A lysine on a loop between helices was the most distinctive residue of this site, held by the starting antibody Fv through both its charge and its backbone. The target was an acyl-CoA-binding protein from Deinococcus. All structures and binding effects described here were computed, not measured.

Target: MTSDIQAAFVRAQQDAQTLSKKPSNDVMLRLYALYKQGSGGDAGTERPGGFDFVGAAKYDAWDALRGKSTEDAQREYIELVRSLQAGS

Starting design: VH: EVQLVESGGGLIQPGGSLRLSCAASGLTVDFDRMSWVRQAPGKGLEWVSVLGWGGFTNYAGSVKGRFTISRDNSKNTLYLQMNSLRAEDTAVYYCARGDLVLHFDVWGQGTTVTVSS VL: DIQMTQSPSSLSASVGDRVTITCRASQSIDDDLNWYQQKPGKAPKLLIYAASSLQSGVPSRFSGSGSGTDFTLTISSLQPEDFATYYCQQDGKLPMVTFGPGTKVDIK

In silico complex, binder last:
Amino acid sequence: MTSDIQAAFVRAQQDAQTLSKKPSNDVMLRLYALYKQGSGGDAGTERPGGFDFVGAAKYDAWDALRGKSTEDAQREYIELVRSLQAGS
Amino acid sequence: EVQLVESGGGLIQPGGSLRLSCAASGLTVDFDRMSWVRQAPGKGLEWVSVLGWGGFTNYAGSVKGRFTISRDNSKNTLYLQMNSLRAEDTAVYYCARGDLVLHFDVWGQGTTVTVSS
Amino acid sequence: DIQMTQSPSSLSASVGDRVTITCRASQSIDDDLNWYQQKPGKAPKLLIYAASSLQSGVPSRFSGSGSGTDFTLTISSLQPEDFATYYCQQDGKLPMVTFGPGTKVDIK
Repeated sequence: MTSDIQAAFVRAQQDAQTLSKKPSNDVMLRLYALYKQGSGGDAGTERPGGFDFVGAAKYDAWDALRGKSTEDAQREYIELVRSLQAGS
Repeated sequence: EVQLVESGGGLIQPGGSLRLSCAASGLTVDFDRMSWVRQAPGKGLEWVSVLGWGGFTNYAGSVKGRFTISRDNSKNTLYLQMNSLRAEDTAVYYCARGDLVLHFDVWGQGTTVTVSS
Repeated sequence: DIQMTQSPSSLSASVGDRVTITCRASQSIDDDLNWYQQKPGKAPKLLIYAASSLQSGVPSRFSGSGSGTDFTLTISSLQPEDFATYYCQQDGKLPMVTFGPGTKVDIK
């Protein structure tokens, strides 16, 4: 909830999109889920269905974070991006 | 159902400007990585630009400084502002969802831009 | 920048034929290679992602293989609806996305 965490969260969003090597699909999905939880909280009730396989996977990863505070999701996002930068 | 619909194409003189729109339904443009991909007549696919999370943008070298990608979250719409148009910008322009892993699983049907001197 | 090539640039085949299309990246992209089908006047359609994963709704006659720099799309028994142009596309180097030049598959 502090402005320092919010600024670091915004910076981490930019950094995640310029990594020299693309993270694994699972790591990318976790980044998405933490971004959504940290930006807007819990997933809504409408899960994508049918042919939207990617949308369903994204919803399910986000929904798995239900109840995590936006601040905690932001911290975890920042930490994950920084670990990816260090390991790249 | 996930759908992308492009509009705003047309005939324009070299040096002119156009703004393309891509209206989305069944997905949210502010949380997905959205791209423009173009295809000149009889040619292959060329990635043009991406708009990602937190306002991240990137452009193909051939359009840097002339094109600007943006979105309006209240309208769930992606835009491509094209300035200083050249004949080689003539193409069908597609918007596409390039999700977290940058494969394009949802495509619009395209809008045609013709730049004719 | 990563350069993508495809071979052949075009081919003619009959219904029932096994068709193999190759794609080569100028540097390793691990398994971050996608395949698309495009019919005239239509938008591309995703077939294969992550080199070998079949997109939902795509017939099992389509398969992908390879890693590193060399990748293959195979159609095990060509059907009339498979006559199209096929593109490979890399997404292994963020934020770059590069398409191959395409392979046109025509009816013989």

Numbering runs sequentially along each chain; binder residues carry VH or VL, and unprefixed residues are the target's. The lysine, K22, formed salt bridges with VL D32 and VL D91, while VH loops covered the helical residues Q17, M28, Y32 and Y35. Each variant was compared with the template, the best design so far.

The first variant changed three VH residues: F to A at position 31, R to D at 33 and D to Y at 99. These had lain against Y35 and K36, grazed Q17 and touched V54, respectively. Predicted binding showed a large loss. No reliable pose emerged, so the contacts could not explain it.

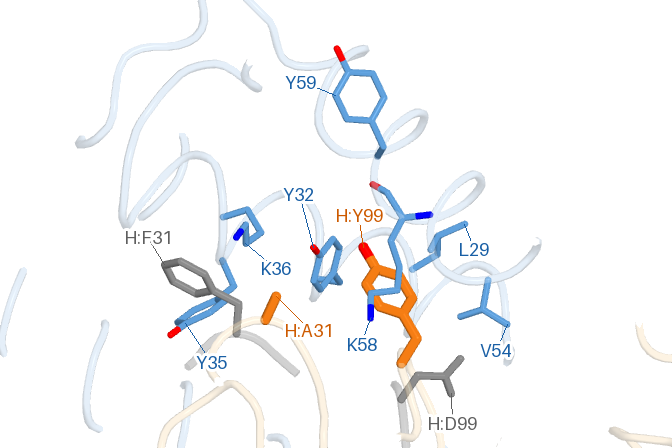
VH F31A and D99Y, laid onto the template's pose near Y35, K36, V54 and K58, with old side chains gray, new ones orange and target residues blue. Throughout, dashed lines are the polar contacts of just the one model drawn; the text counts only contacts that most of the models share.

Next came W to F at VH position 53, which contacted Q17, Y32 and Y35, and G to A at VL 92, backbone-bonded to K22. With these in the binder, predicted affinity held. VH F53 kept both tyrosines, suggesting a smaller ring could serve, though VL A92 lost the hydrogen bond. The template stayed.

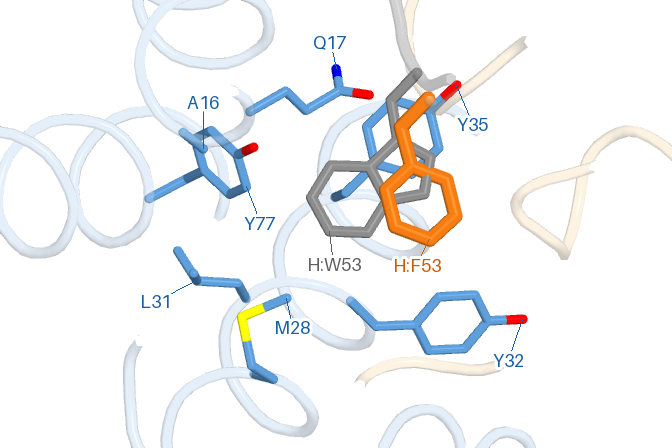
VH W53F among Q17, Y32 and Y35.

Another variant made D to W at VH position 30, which skimmed Y35, and G to N at VH 54, whose backbone bonded to Q14. Modeling suggested that the binder lost affinity. The pose was uncertain, leaving crowding at the glycine only a guess.

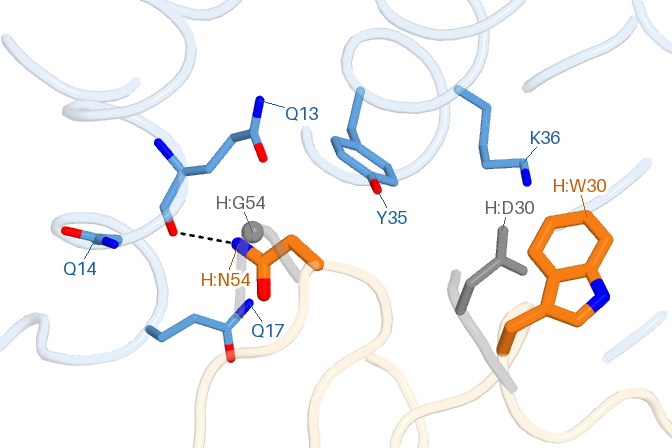
VH G54N and D30W near Q13, Q14 and Y35.

Both chains then changed: H to F at VH position 103, which had no steady contact, with D to N at VL 32 and G to Y at VL 92, both partners of K22. The bottom line was improved predicted binding, and this became the template. VL Y92 kept the backbone bond and lay against K21, perhaps outweighing the salt bridge lost at VL 32, since rings pack well along lysine's hydrocarbon stem. VH D99 also paired with K58.

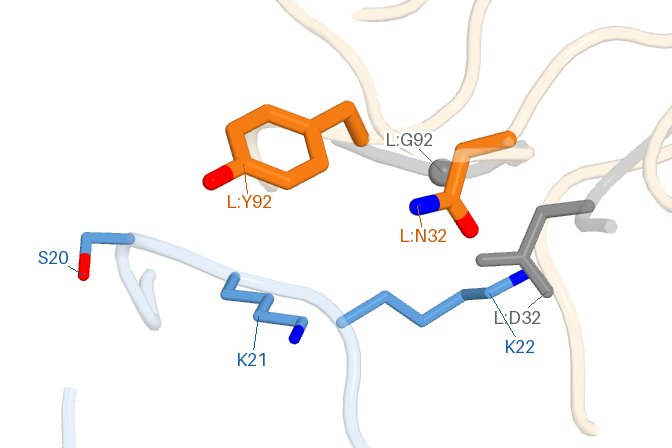
VL G92Y and D32N beside K21 and K22.

The next swaps were L to V at VH position 100, in CDR-H3 against Y32, and F to M at VH 104, which lacked steady contact. Computed binding came out at parity with the template. VH V100 reached M28, L29, Y32 and K58, so valine apparently suited this greasy patch too.

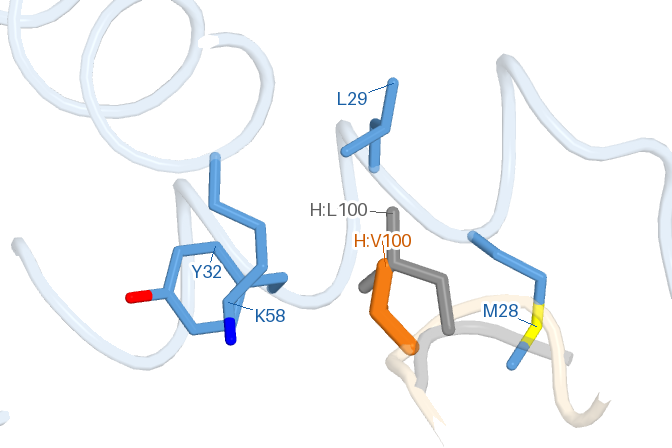
VH L100V among M28, L29, Y32 and K58.

L to V at VH position 100 returned with V to L at VH 101, which touched N25, and K to R at VL 93, which brushed L19 and S20. Predicted affinity held. VH L101 added a backbone bond to K22, but VH D99 lost V54, possibly an even trade.

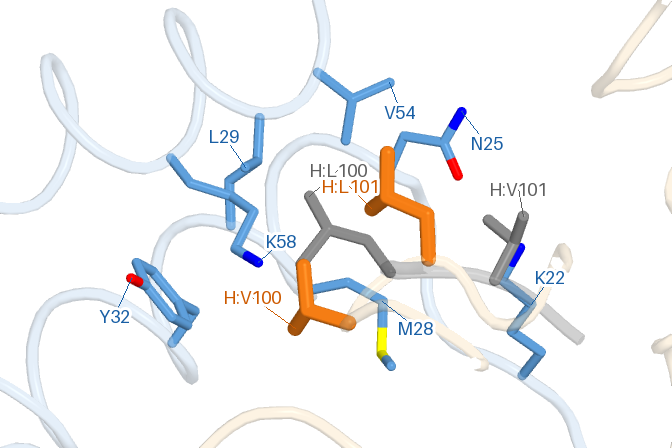
VH L100V and V101L near K22, N25 and Y32.

D to E at VH position 32, salt-bridged to K58, was paired with P to A at VL 95, loosely against Q17 and T18. Modeling suggested a gain in affinity, and both swaps were carried forward. VH E32 kept the bridge, and VL A95 formed a backbone hydrogen bond with Q17. Replacing proline frees an amide and loosens a loop, which may have helped.

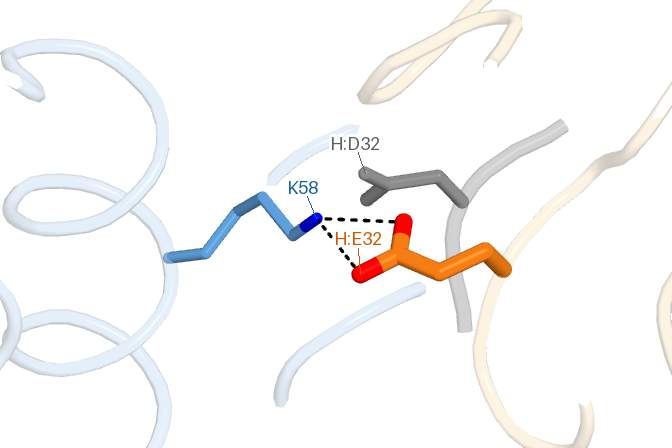
VH D32E beside K58.

V to L at VH position 101, by then resting on K22, came with S to G at VL 56, which touched F53. The bottom line was better predicted binding, making this the template. VH L101 bonded to K22 through its backbone and covered N25, while VL G56 only grazed F51 and F53. The leucine had earlier been part of a neutral variant, so any benefit probably depended on context.

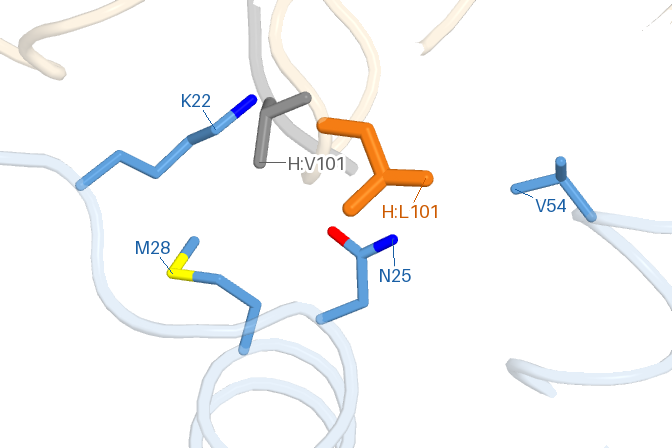
VH V101L near K22 and N25.

L to V at VH position 100, now contacting M28, L29, Y32 and K58, was retried with K to R at VL 93, against S20. Computed binding matched the template's. The valine gave up L29 while the arginine bonded to the S20 backbone, changes that may have cancelled.

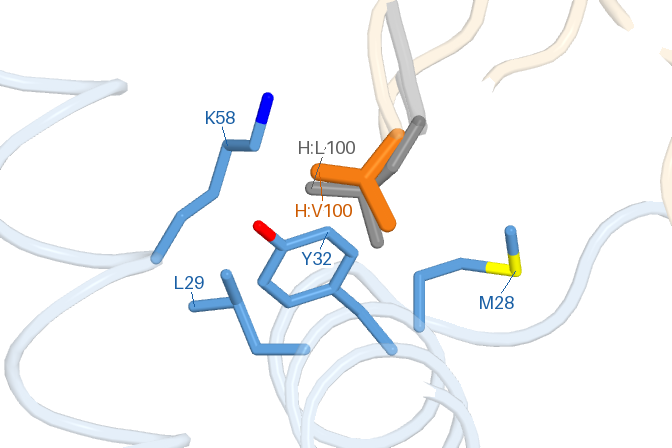
VH L100V beside M28, L29, Y32 and K58.

K to R at VL position 93, against S20, was then joined by F to M at VH 104, still without steady contact. Predicted affinity fell. The arginine again bonded to S20 and the methionine made no lasting contact. Both had appeared in neutral variants, and the contacts did not explain the drop.

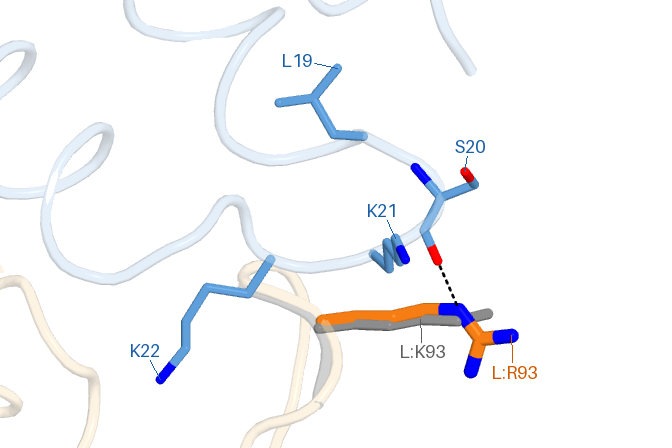
VL K93R beside S20 and K21.

The same K to R swap by S20 accompanied S to T at VL position 53 and M to S at VL 96, neither in steady contact. Modeling suggested that affinity was retained. Only the arginine engaged the target, and its bond to S20 seemed to add little.

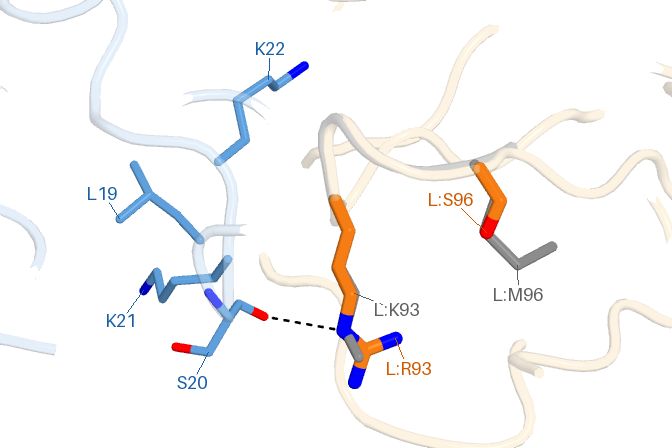
VL K93R and M96S near L19, S20 and K21.

The following variant made W to Y at VH position 53 (against Q17, M28 and Y35), L to K at VH 101 (against K22 and N25) and Y to N at VL framework position 49 (against V54). The bottom line was much poorer predicted binding. Contacts with M28, K22 and V54 disappeared from the respective positions. Lost packing and a positive charge near K22 were plausible causes.

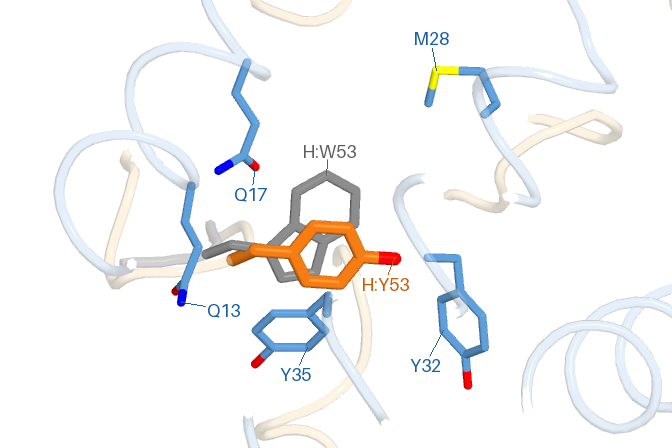
VH W53Y among Q17, M28 and Y35.

D to F at VH position 99 and D to N at VL 30 replaced the partners of K58 and K21, alongside L to A at VH 100 in the greasy patch. Computed binding showed a large loss. VH F99 packed against V54 and K58, but both salt bridges vanished and VH A100 reached only Y32. The added ring evidently could not compensate.

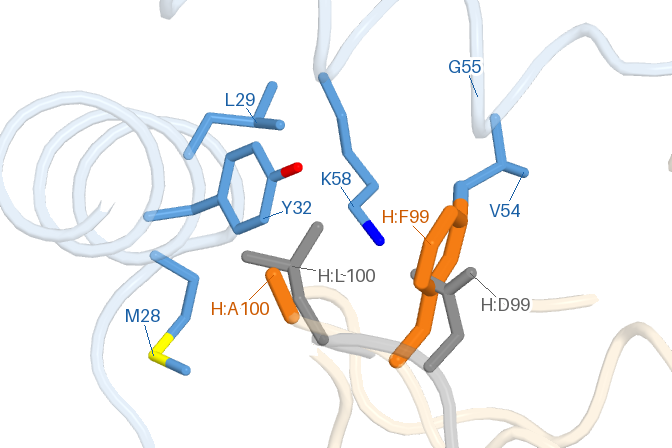
VH L100A and D99F near Y32, V54 and K58.

Next were L to R at VH position 102 (grazing K22), K to L at VL 93 (against S20) and L to E at VL 94 (against Q17, K22 and M28). Predicted affinity fell sharply. Of those three partners, VL E94 kept only Q17, while VH R102 pressed against K22. A charge in place of hydrophobic packing and repulsion from the lysine may both have contributed.

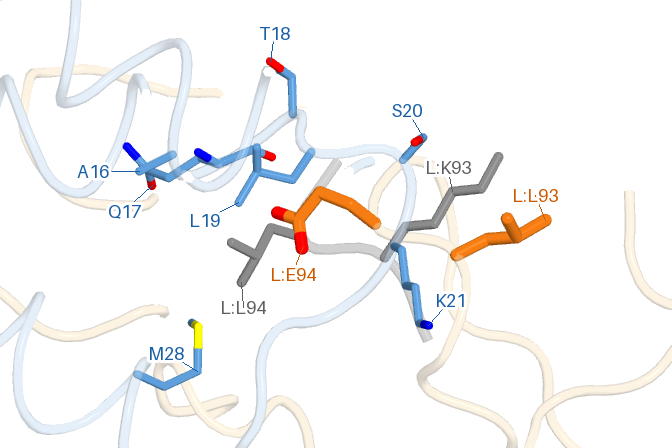
VL L94E and K93L near Q17, S20 and M28.

G to Y at VH position 52, barely reaching Q17, came with L to Q at VH 100 in the greasy patch. Modeling suggested a large loss of affinity. VH Y52 met Q17, but VH R33 and VH W53 lost their hydrogen bonds to it, as if displaced. The polar VH Q100 also let go of L29 and K58.

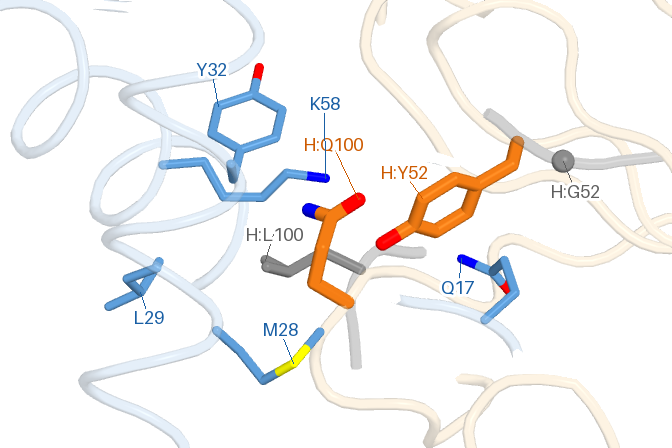
VH L100Q and G52Y near Q17, M28 and Y32.

Another variant combined D to F at VH position 30 (backbone-bonded to Y35), G to E at VH 55 (skimming Q14) and G to W at VL 56 (skimming F51 and F53). The bottom line was unchanged predicted binding. The backbone bond survived, VH E55 stayed marginal and VL W56 settled against F51, suggesting room at these edges.

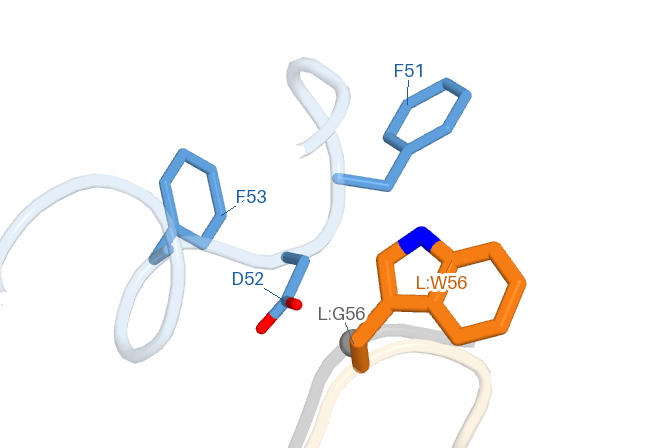
VL G56W beside F51 and F53.

Three VH swaps followed: F to L at position 56 (against Q17 and T18), L to F at 101 (against K22 and N25) and L to P at 102 (grazing K22). Computed binding was weaker than the template's. VH L56 traded T18 for Q14, and VH F101 spread onto M28, L29 and V54 but lost the K22 bond. The proline may have distorted CDR-H3.

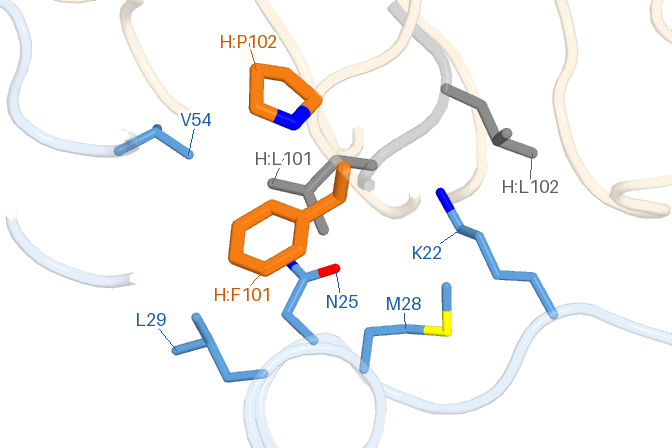
VH L101F and L102P near K22, N25 and M28.

G to W at VH position 54, backbone-bonded to Q13 and Q14, was paired with L to I at VH 101, against K22 and N25. Predicted affinity fell steeply. VH W54 covered Q13, A16, Q17 and Y35, apparently pushing VH W53 off the latter two, and VH I101 lacked the K22 bond.

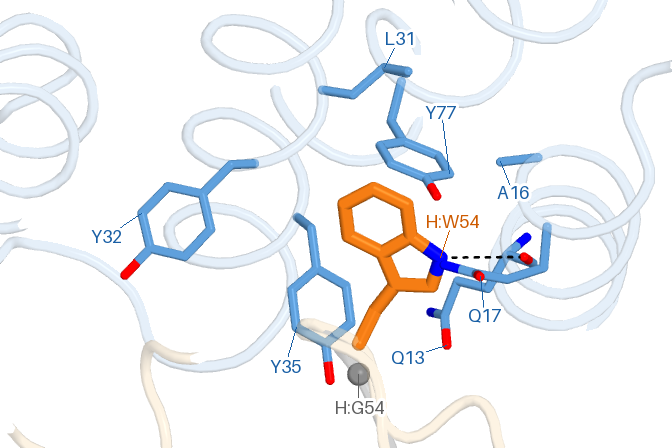
VH G54W near Q13, Q17 and Y35, with the old binder laid onto the new pose.

The best design carried VH E32, L101 and F103 with VL N32, G56, Y92 and A95. It was predicted to bind far better than the start, with a confidently modeled interface. These swaps arrived in groups, so none earned sole credit.

Best design: VH: EVQLVESGGGLIQPGGSLRLSCAASGLTVDFERMSWVRQAPGKGLEWVSVLGWGGFTNYAGSVKGRFTISRDNSKNTLYLQMNSLRAEDTAVYYCARGDLLLFFDVWGQGTTVTVSS VL: DIQMTQSPSSLSASVGDRVTITCRASQSIDDNLNWYQQKPGKAPKLLIYAASSLQGGVPSRFSGSGSGTDFTLTISSLQPEDFATYYCQQDYKLAMVTFGPGTKVDIK

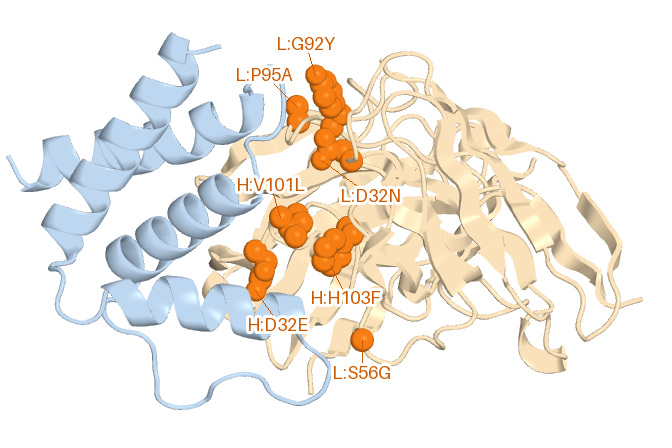
The whole final complex, with the target pale blue, the binder pale orange and side chains differing from the start as orange spheres.

The predictions favored acidic partners for the target's lysines: VL D30 for K21, VL D91 for K22 and VH D99 for K58. Around K21 and K22 they also favored an aromatic at VL 92, with backbone bonds to K22 from there and from leucine at VH 101. The helical face suited an aromatic at VH 53, leucine or valine at VH 100, leucine at VL 94 and tyrosine at VL 49, while Q17 took hydrogen bonds from VH R33 and the backbones of VH W53 and VL A95. Judging from combined swaps, the things to avoid were bulk at VH glycines 52 and 54, added positive charge near K22, and polar or tiny side chains in the hydrophobic contacts.